# Interface edits in a minibinder against an AsnC family transcriptional regulator

The binder covered a surface formed by a helix, neighbouring strands and loops of an AsnC family transcriptional regulator from Alteromonadales, possibly a single domain of that protein. All structures and binding outcomes were computed, not measured.

Target sequence: MAKKHIKLDRMNRRILSELQSNARISNHDLSEIIGLSPSACLQRVKALEDAGFIIGYTMVTNVDKLCINVKAYAHFTLKSNTYEHCAVFEKGIRKYIEVVDCMKVNGSINYIAFMMCSTIEDFNRVCNDMMQGALGIEKITSHFVLDTAKWFGGYPLETLEWKAQEE

Starting binder, 76 residues: GSFNHSGEGEYAQAVELAKEILEEAPDLKQLVEAAKELRKAGKSDAEILEALKEKYGDEFSETAILLAMNIAKLLQ

Computed backbone of the complex, before any changes:
């Protein structure tokens, strides 16, 4: 069962899209939308999970309503951008819970991270700790978030080109 | 803001970062001043947040209000 390859056919693609829009949909309602029996739908969802196409489920919170916080995008420039220096930085940056995500980018900076802290003082302390660590950071610059103009609502699966499927 | 190997203390660096934010987003100044006044009047953080949301919530997001309250504490 799990060793069989899974095909991203039209039904599995629709399952992924529906679950991204409403992860709390019942299996019964999902099966009705897709046009499968409840058992066939459940088996497909489990197979997608087991194959790693669905890596997890999470809820999106409005942190401003829950917590005192500041949000910033931090731009990292490394002293050197060789593969080995980048690997050291990436390993080190993963240790910081305050770093919500971190993307390697092209251009004059090397990484952009979204950071969240309780206060500007905490943000400054975390960045200083990073600068004093063995991460090879030359410079950190920051842009504090003034508003979330669009919330993350999932990836645009219906407009992206799906990979070709093989037998 | 920017971070490098400087001899400045962490508090002074945070104050400079707060000043830079206000220079680059000057609309926050009115929120910062209002937060300072409410704290001087003895209001708690929760009371300040609600007061600023009531008065400025049509102009500013809660994100901006929370940031301004953080700046106000540093620059008080």
């Amino acid at each position: 069962m799990a060793k069989k390859h899974i095909k991203l056919d039209r039904m599995n693609r629709r399952i992924l899209s529906e679950l991204q829009s409403n992860a709390r949909i019942s299996n019964h309602d999902l099966s009705e939308i897709i046009g499968l029996s409840p058992s066939a739908c459940l088996q497909r969802v489990k197979a997608l999970e087991d194959a790693g196409f669905i890596i997890g489920y999470t809820m999106v919170t409005n942190v401003d309503k829950l917590c005192i916080n500041v949000k910033a995008y931090a731009h990292f420039t490394l002293k050197s951008n060789t593969y080995e220096h980048c690997a050291v930085f990436e390993k080190g940056i993963r240790k910081y819970i305050e770093v919500v995500d971190c993307m390697k980018v092209n251009g004059s900076i090397n990484y952009i991270a979204f950071m969240m802290c309780s206060t500007i003082e905490d943000f400054n302390r975390v960045c200083n700790d990073m600068m004093q660590g063995a991460l090879g950071i030359e410079k950190i610059t920051s842009h504090f978030v003034l508003d979330t103009a669009k919330w993350f609502g999932g990836y645009p699966l219906e407009t992206l080109e799906w990979k070709a499927q093989e037998e | 803001g920017s971070f490098n190997h400087s001899g400045e203390g962490e508090y002074a660096q945070a104050v400079e970062l707060a000043k830079e934010i206000l220079e680059e987003a000057p609309d926050l100044k009115q929120l910062v001043e209002a937060a300072k006044e409410l704290r001087k009047a003895g209001k708690s953080d929760a009371e300040i947040l609600e007061a600023l949301k009531e008065k400025y919530g049509d102009e500013f997001s809660e994100t901006a209000i929370l940031l301004a309250m953080n700046i106000a504490k540093l620059l008080q």

Binder helices 1 and 4 initially lay against the target's hydrophobic Val70, Ile120, Phe123 and Phe144, with polar Asp64, Asn124 and Asn128 nearby. Each step was compared with the parent sequence, the best design up to that point.

## Step 1: L67I/N70H

Checked in silico, L67I/N70H looked like a large downgrade. In helix 4, Ile67 lost leucine's contact with target Ile120, and His70 lost asparagine's hydrogen bond to that residue's backbone. Binder Thr63 also let go of target Asp64. Either edit could have loosened the helix.

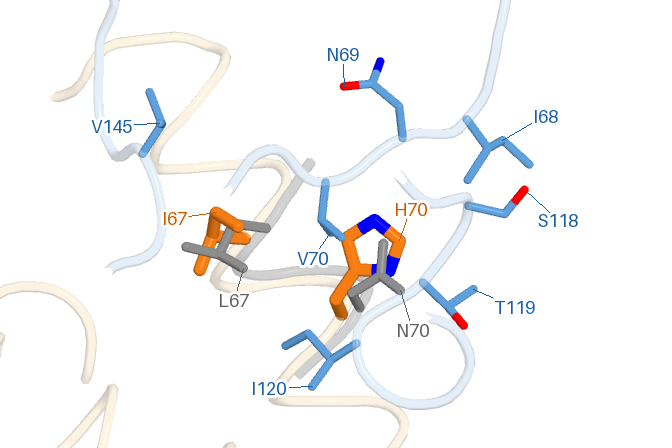
L67I/N70H near target Val70, Thr119 and Ile120, with old side chains gray, new ones orange and target residues blue. Only one of the repeated predictions is pictured each time, with dashes for its possible hydrogen bonds; the description keeps to bonds found in a majority of the models.

## Step 2: A46I/L66H

For predicted binding, A46I/L66H was beneficial, and it became the parent sequence. Leu66 in helix 4 had merely rested against target Asp64, whereas histidine hydrogen-bonded to Asp64 and Asn69 and contacted Ile68. Ile46 in helix 3 only grazed target Ile68. A polar ring at this polar edge was the likelier cause, though neither edit was tested alone.

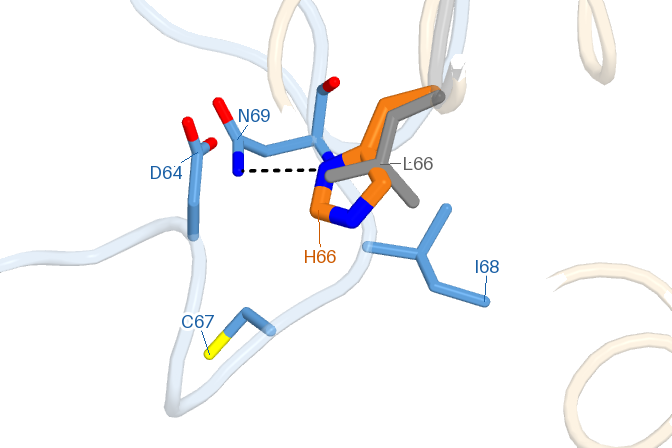
L66H beside target Asp64, Ile68 and Asn69.

## Step 3: G1S/N70S

G1S/N70S left predicted binding as it was and was not retained. Ser1 lost glycine's backbone bond to target Ser142. Ser70 gave up contacts with target Val70 and Thr119 but preserved the hydrogen bond to the Ile120 backbone, suggesting that this bond mattered more than bulk.

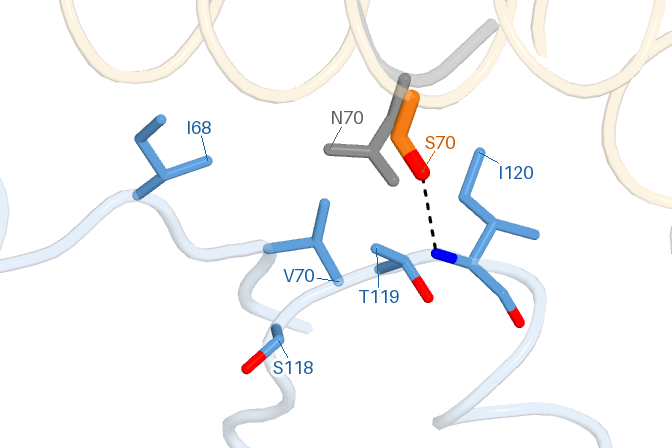
N70S near target Val70, Thr119 and Ile120.

## Step 4: L17T/L28W/L67A/N70E

The L17T/L28W/L67A/N70E variant was predicted to bind far less avidly than the parent sequence. It could not be placed reliably on the target. Binder Leu17 and Leu67 had both covered target Ile120 and Phe144, so shrinking them probably removed central hydrophobic contact. Glu70 could not donate asparagine's side-chain hydrogen bond, and Trp28 added bulk in helix 2.

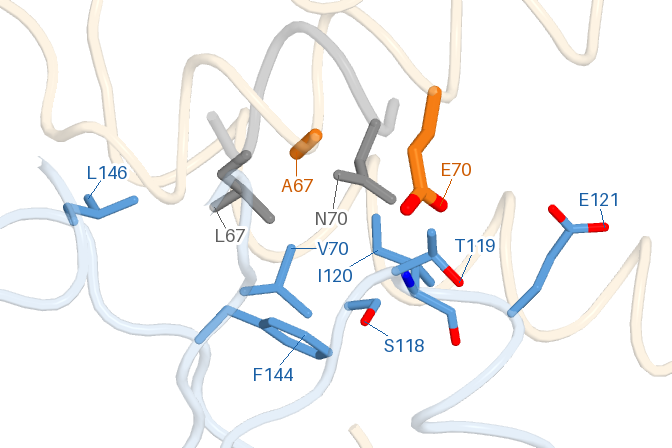
L67A/N70E laid onto the earlier pose, near target Val70, Ile120 and Phe144.

## Step 5: G1S/H5F

The G1S/H5F variant bound about as well in the model and was set aside. In the N-terminal loop, His5 had touched target Met131 and Gln132; phenylalanine reached Asn124, Cys127, Asn128, Met131 and Ile140. Binder Phe3 meanwhile lost target Phe123, Cys127 and its bond to Ile140, so one ring apparently displaced another. Ser1 again lacked the bond to target Ser142.

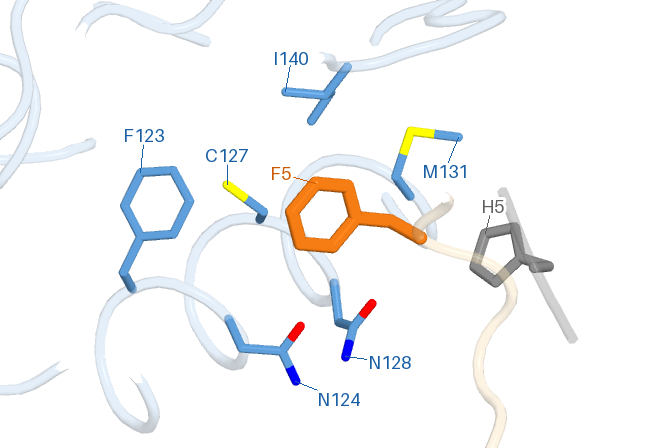
H5F near target Cys127, Met131 and Ile140, with the old binder laid onto the new pose.

## Step 6: E10N/E62D

Computationally, E10N/E62D looked like a wash and was not kept. Asn10, just before helix 1, added hydrogen bonds to target Glu121, Asn124 and Arg125, while Asp62 stayed against target Asp64. Binder His66 lost its bonds to target Asn69, perhaps cancelling the gain.

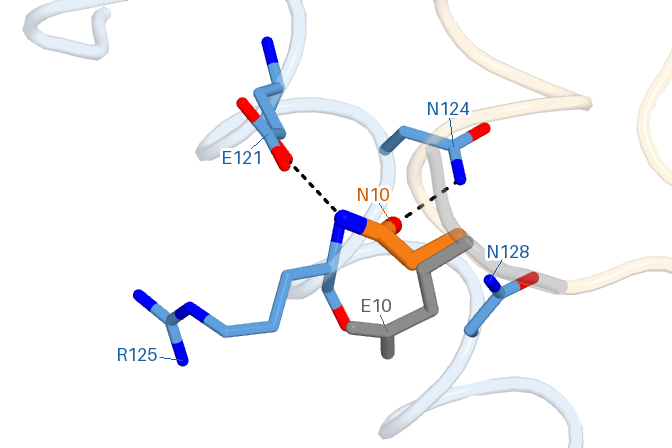
E10N among target Glu121, Asn124 and Arg125.

## Step 7: S2A/F3L/A14V/I21Y

For modelled binding, S2A/F3L/A14V/I21Y was strongly detrimental. Leu3 left phenylalanine's site at target Phe123, Cys127 and Ile140 for Ser142 and Phe144, and Ala2 remained peripheral. In helix 1, Val14 shifted from target Glu121 to Asn124, and Tyr21 from Phe144 to Leu146. The larger side chains may have fitted poorly, but no single cause was isolated.

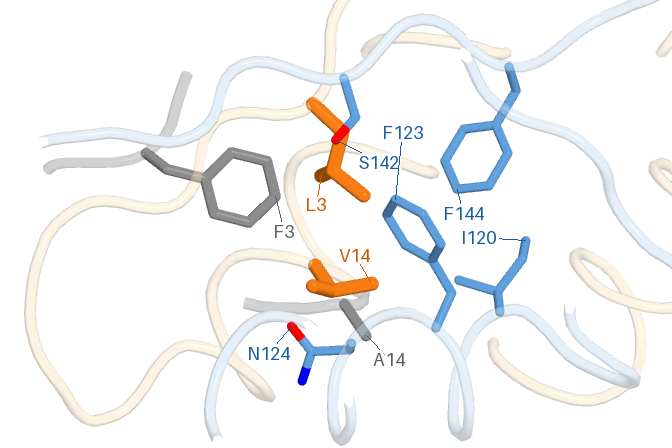
F3L/A14V near target Phe123, Asn124 and Phe144, with the old binder laid onto the new pose.

## Step 8: G1M/H66N

G1M/H66N greatly weakened predicted binding. Met1 kept the backbone bond to target Ser142 and added contact with Phe144. Asn66 only brushed target Asp64 and Asn69, losing histidine's hydrogen bonds and its contact with Ile68. This was the more plausible cause: asparagine, although polar, may have been too short.

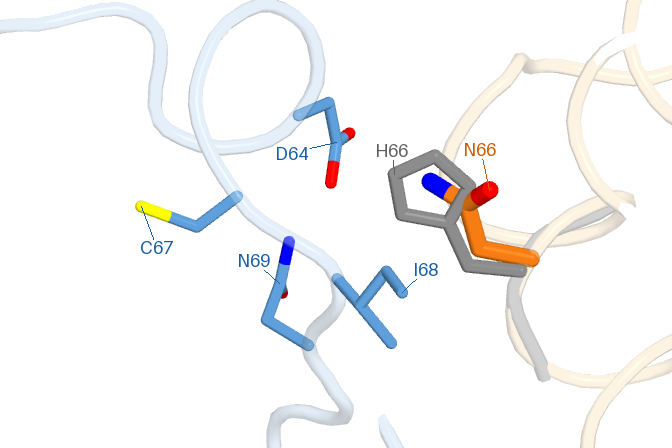
H66N beside target Asp64, Ile68 and Asn69.

## Step 9: E10S/A64K/L67K/L74F

The E10S/A64K/L67K/L74F variant was expected to bind far less avidly than the parent sequence. No dependable complex emerged. Lys67 would have put a charge among target Val70, Ile120 and Phe144, a probable penalty. Lys64 and Phe74 added bulk near target Leu146 and Ile120, respectively, while Ser10 shortened a side chain that had touched target Arg125.

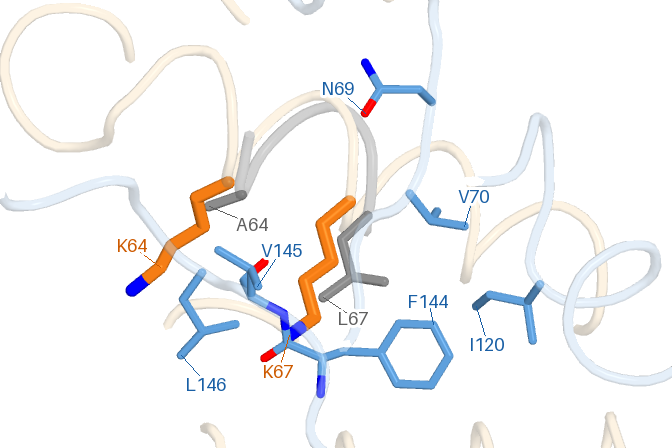
A64K/L67K laid onto the earlier pose, near target Val70, Phe144 and Leu146.

## Step 10: F3E/E10R/E62I/L67K

The F3E/E10R/E62I/L67K variant bound much worse in the prediction. Its placement was also uncertain. Besides repeating Lys67, it replaced the ring against target Phe123 and Ile140 with an acid, and burying either charge would be costly. Arg10 might have repelled target Arg125, and Ile62 set a nonpolar group beside target Asp64.

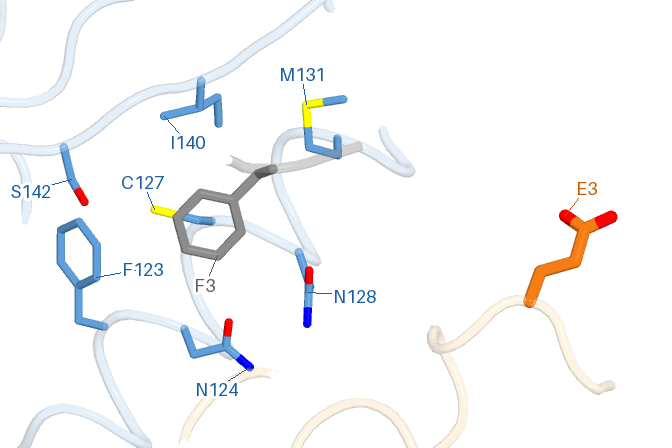
F3E laid onto the earlier pose, near target Phe123, Cys127 and Ile140.

## Step 11: F3I/H5Y

In silico, F3I/H5Y looked like an even trade and was not adopted. Ile3 kept only a faint contact with target Ile140, while Tyr5 covered target Asn124, Cys127, Met131 and Ile140, much of Phe3's former site. As in step 5, an aromatic ring seemed able to serve from either position.

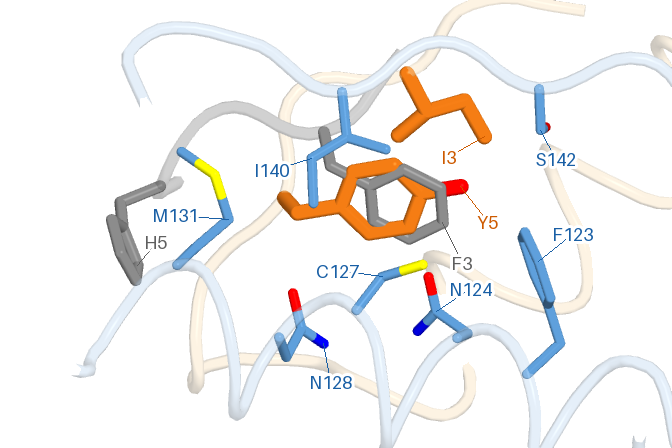
F3I/H5Y near target Cys127, Met131 and Ile140, with the old binder laid onto the new pose.

## Step 12: Y11F/S61H

As far as predicted binding went, Y11F/S61H was detrimental. Binder position 11 stayed marginal beside target Glu121. Just before helix 4, His61 exchanged serine's hydrogen bond to the target Leu146 backbone for one to Asp147. The small hydroxyl's backbone bond may have been the better anchor.

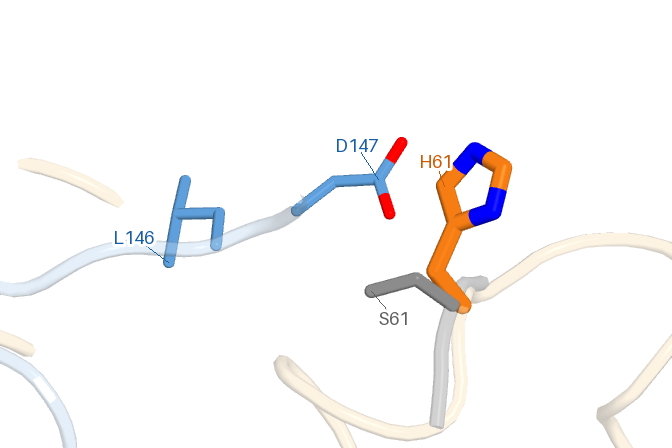
S61H beside target Leu146 and Asp147.

## Step 13: H5F/S6N/E10S/A25S

H5F/S6N/E10S/A25S strengthened predicted binding and became the parent sequence. Phe5 took over target Phe123 and Cys127 from binder Phe3 and also touched Asn128 and Ile140. The backbones of binder Asn6, Gly7 and Glu8 newly bonded to target Asn128, and Gly7 to Gln132 as well. Ser10 preserved the backbone bond to target Asn124, and Ser25 remained marginal at Leu146. Because H5F had brought no gain alongside G1S, the benefit may have come from the loop settling as a whole.

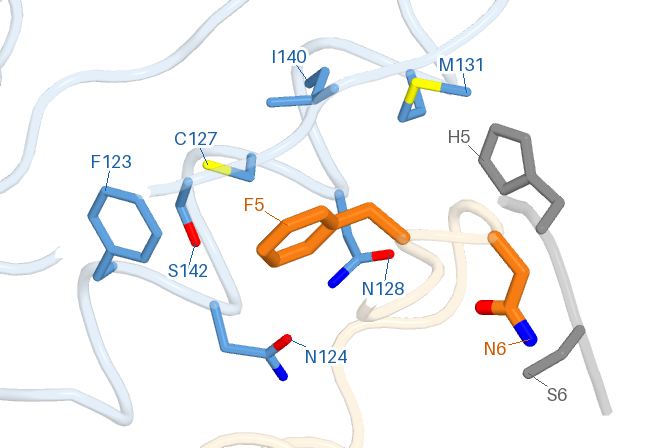
H5F/S6N near target Phe123, Cys127 and Asn128, with the old binder laid onto the new pose.

## Step 14: A64P/N70L

The A64P/N70L variant was predicted to bind far less avidly than the parent sequence. Pro64, lacking an amide hydrogen, lost alanine's backbone bond to target Leu146, and binder Ser61 lost its bond there too. Leu70 touched target Ile68, Thr119 and Ile120 but could not bond to the Ile120 backbone. Nonpolar contact apparently did not compensate for these losses.

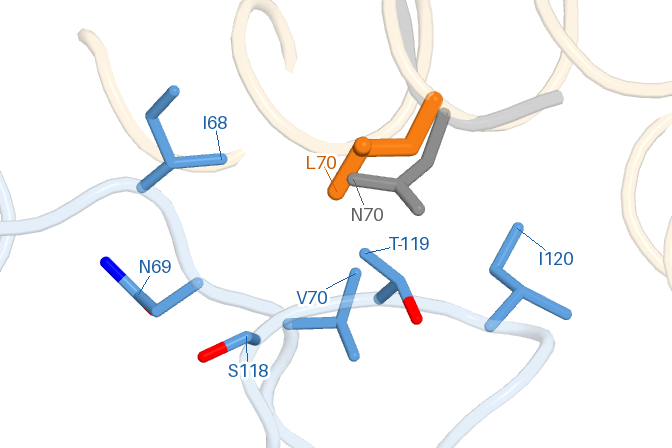
N70L near target Ile68, Thr119 and Ile120.

## Step 15: L17D/A64L/H66Y/L67F

The L17D/A64L/H66Y/L67F variant bound far worse in the model. The binder shifted, and its N-terminal loop lost bonds to target Asn128. Asp17 abandoned target Ile120, Phe123 and Phe144, a poor setting for a charge. Tyr66 bonded to the target Ser118 backbone instead of Asp64 and Asn69. Leu64 and Phe67 both rested on target Leu146, which evidently did not make up the difference.

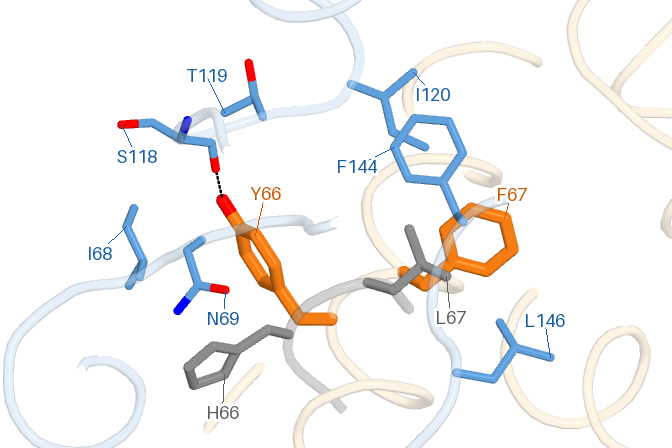
H66Y/L67F near target Asn69, Ser118, Ile120 and Phe144.

## Step 16: A64F/L67E

Computationally, A64F/L67E looked like a severe downgrade. The model found no convincing arrangement. Glu67 probably buried a charge where leucine had met target Ile120 and Phe144, and Phe64 may have crowded the backbone pairing with target Leu146.

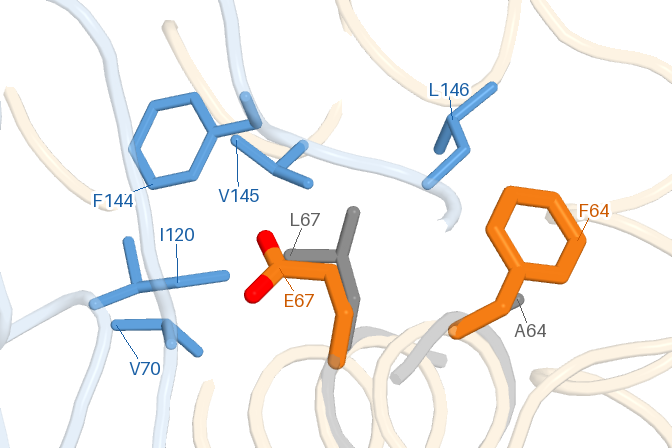
A64F/L67E laid onto the earlier pose, near target Ile120, Phe144 and Leu146.

## Step 17: N4E/E20V

For predicted binding, N4E/E20V was beneficial, and it was retained. Asn4 had made no lasting contact, whereas glutamate lay against target Lys139, possibly helped by their opposite charges. Position 20 in helix 1 stayed off the target, and binder Leu17 lost target Phe123. The contacts explained the gain only partly.

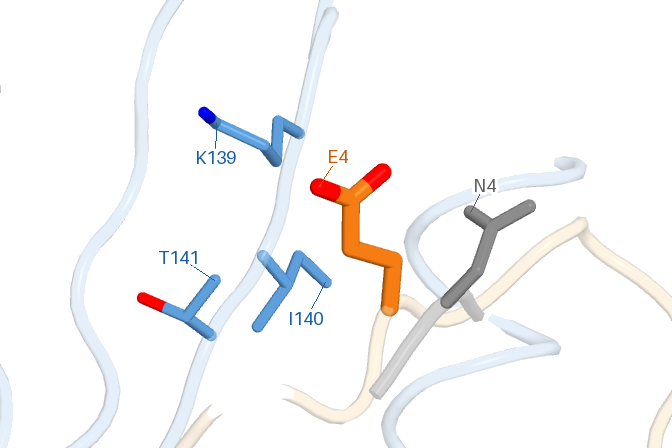
N4E beside target Lys139.

## Final design and target preferences

The best design combined A46I/L66H, H5F/S6N/E10S/A25S and N4E/E20V. It had a confidently modelled interface and was predicted to bind far better than the starting binder.

Final binder: GSFEFNGEGSYAQAVELAKVILEESPDLKQLVEAAKELRKAGKSDIEILEALKEKYGDEFSETAIHLAMNIAKLLQ

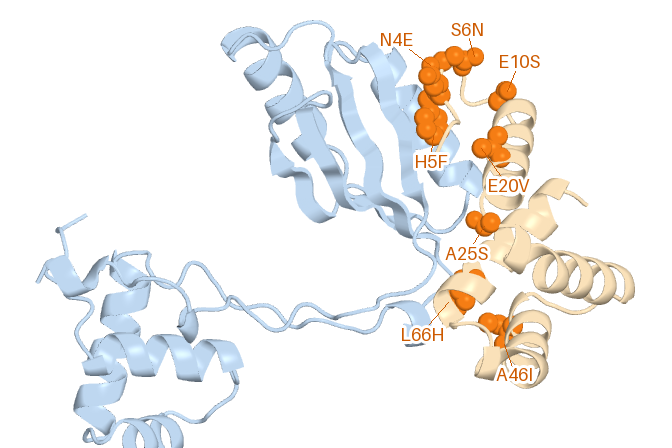
The final complex, with the target pale blue, the binder pale orange and side chains that differ from the start as orange spheres.

The predictions favored aliphatic side chains, binder Leu17, Ile21, Leu67 and Leu74, over the hydrophobic patch around target Ile120 and Phe144. Every variant that altered Leu67 fared far worse, although each carried other edits.

Around that patch, they favored specific hydrogen bonds: binder His66 to target Asn69 beside Asp64, Thr63 to target Asp64, a small donor such as asparagine or serine at 70 to the target Ile120 backbone, and Ser61 and Ala64 to the target Leu146 backbone. In the N-terminal loop, they favored an aromatic ring at 3 or 5 against target Cys127 and Ile140, backbone bonds to target Asn124 and Asn128, and possibly an acid at 4 near target Lys139.

Disfavored designs placed charges at binder positions 3, 17 or 67, proline or bulky residues at 64, or side chains at 61, 66 and 70 that gave up those hydrogen bonds.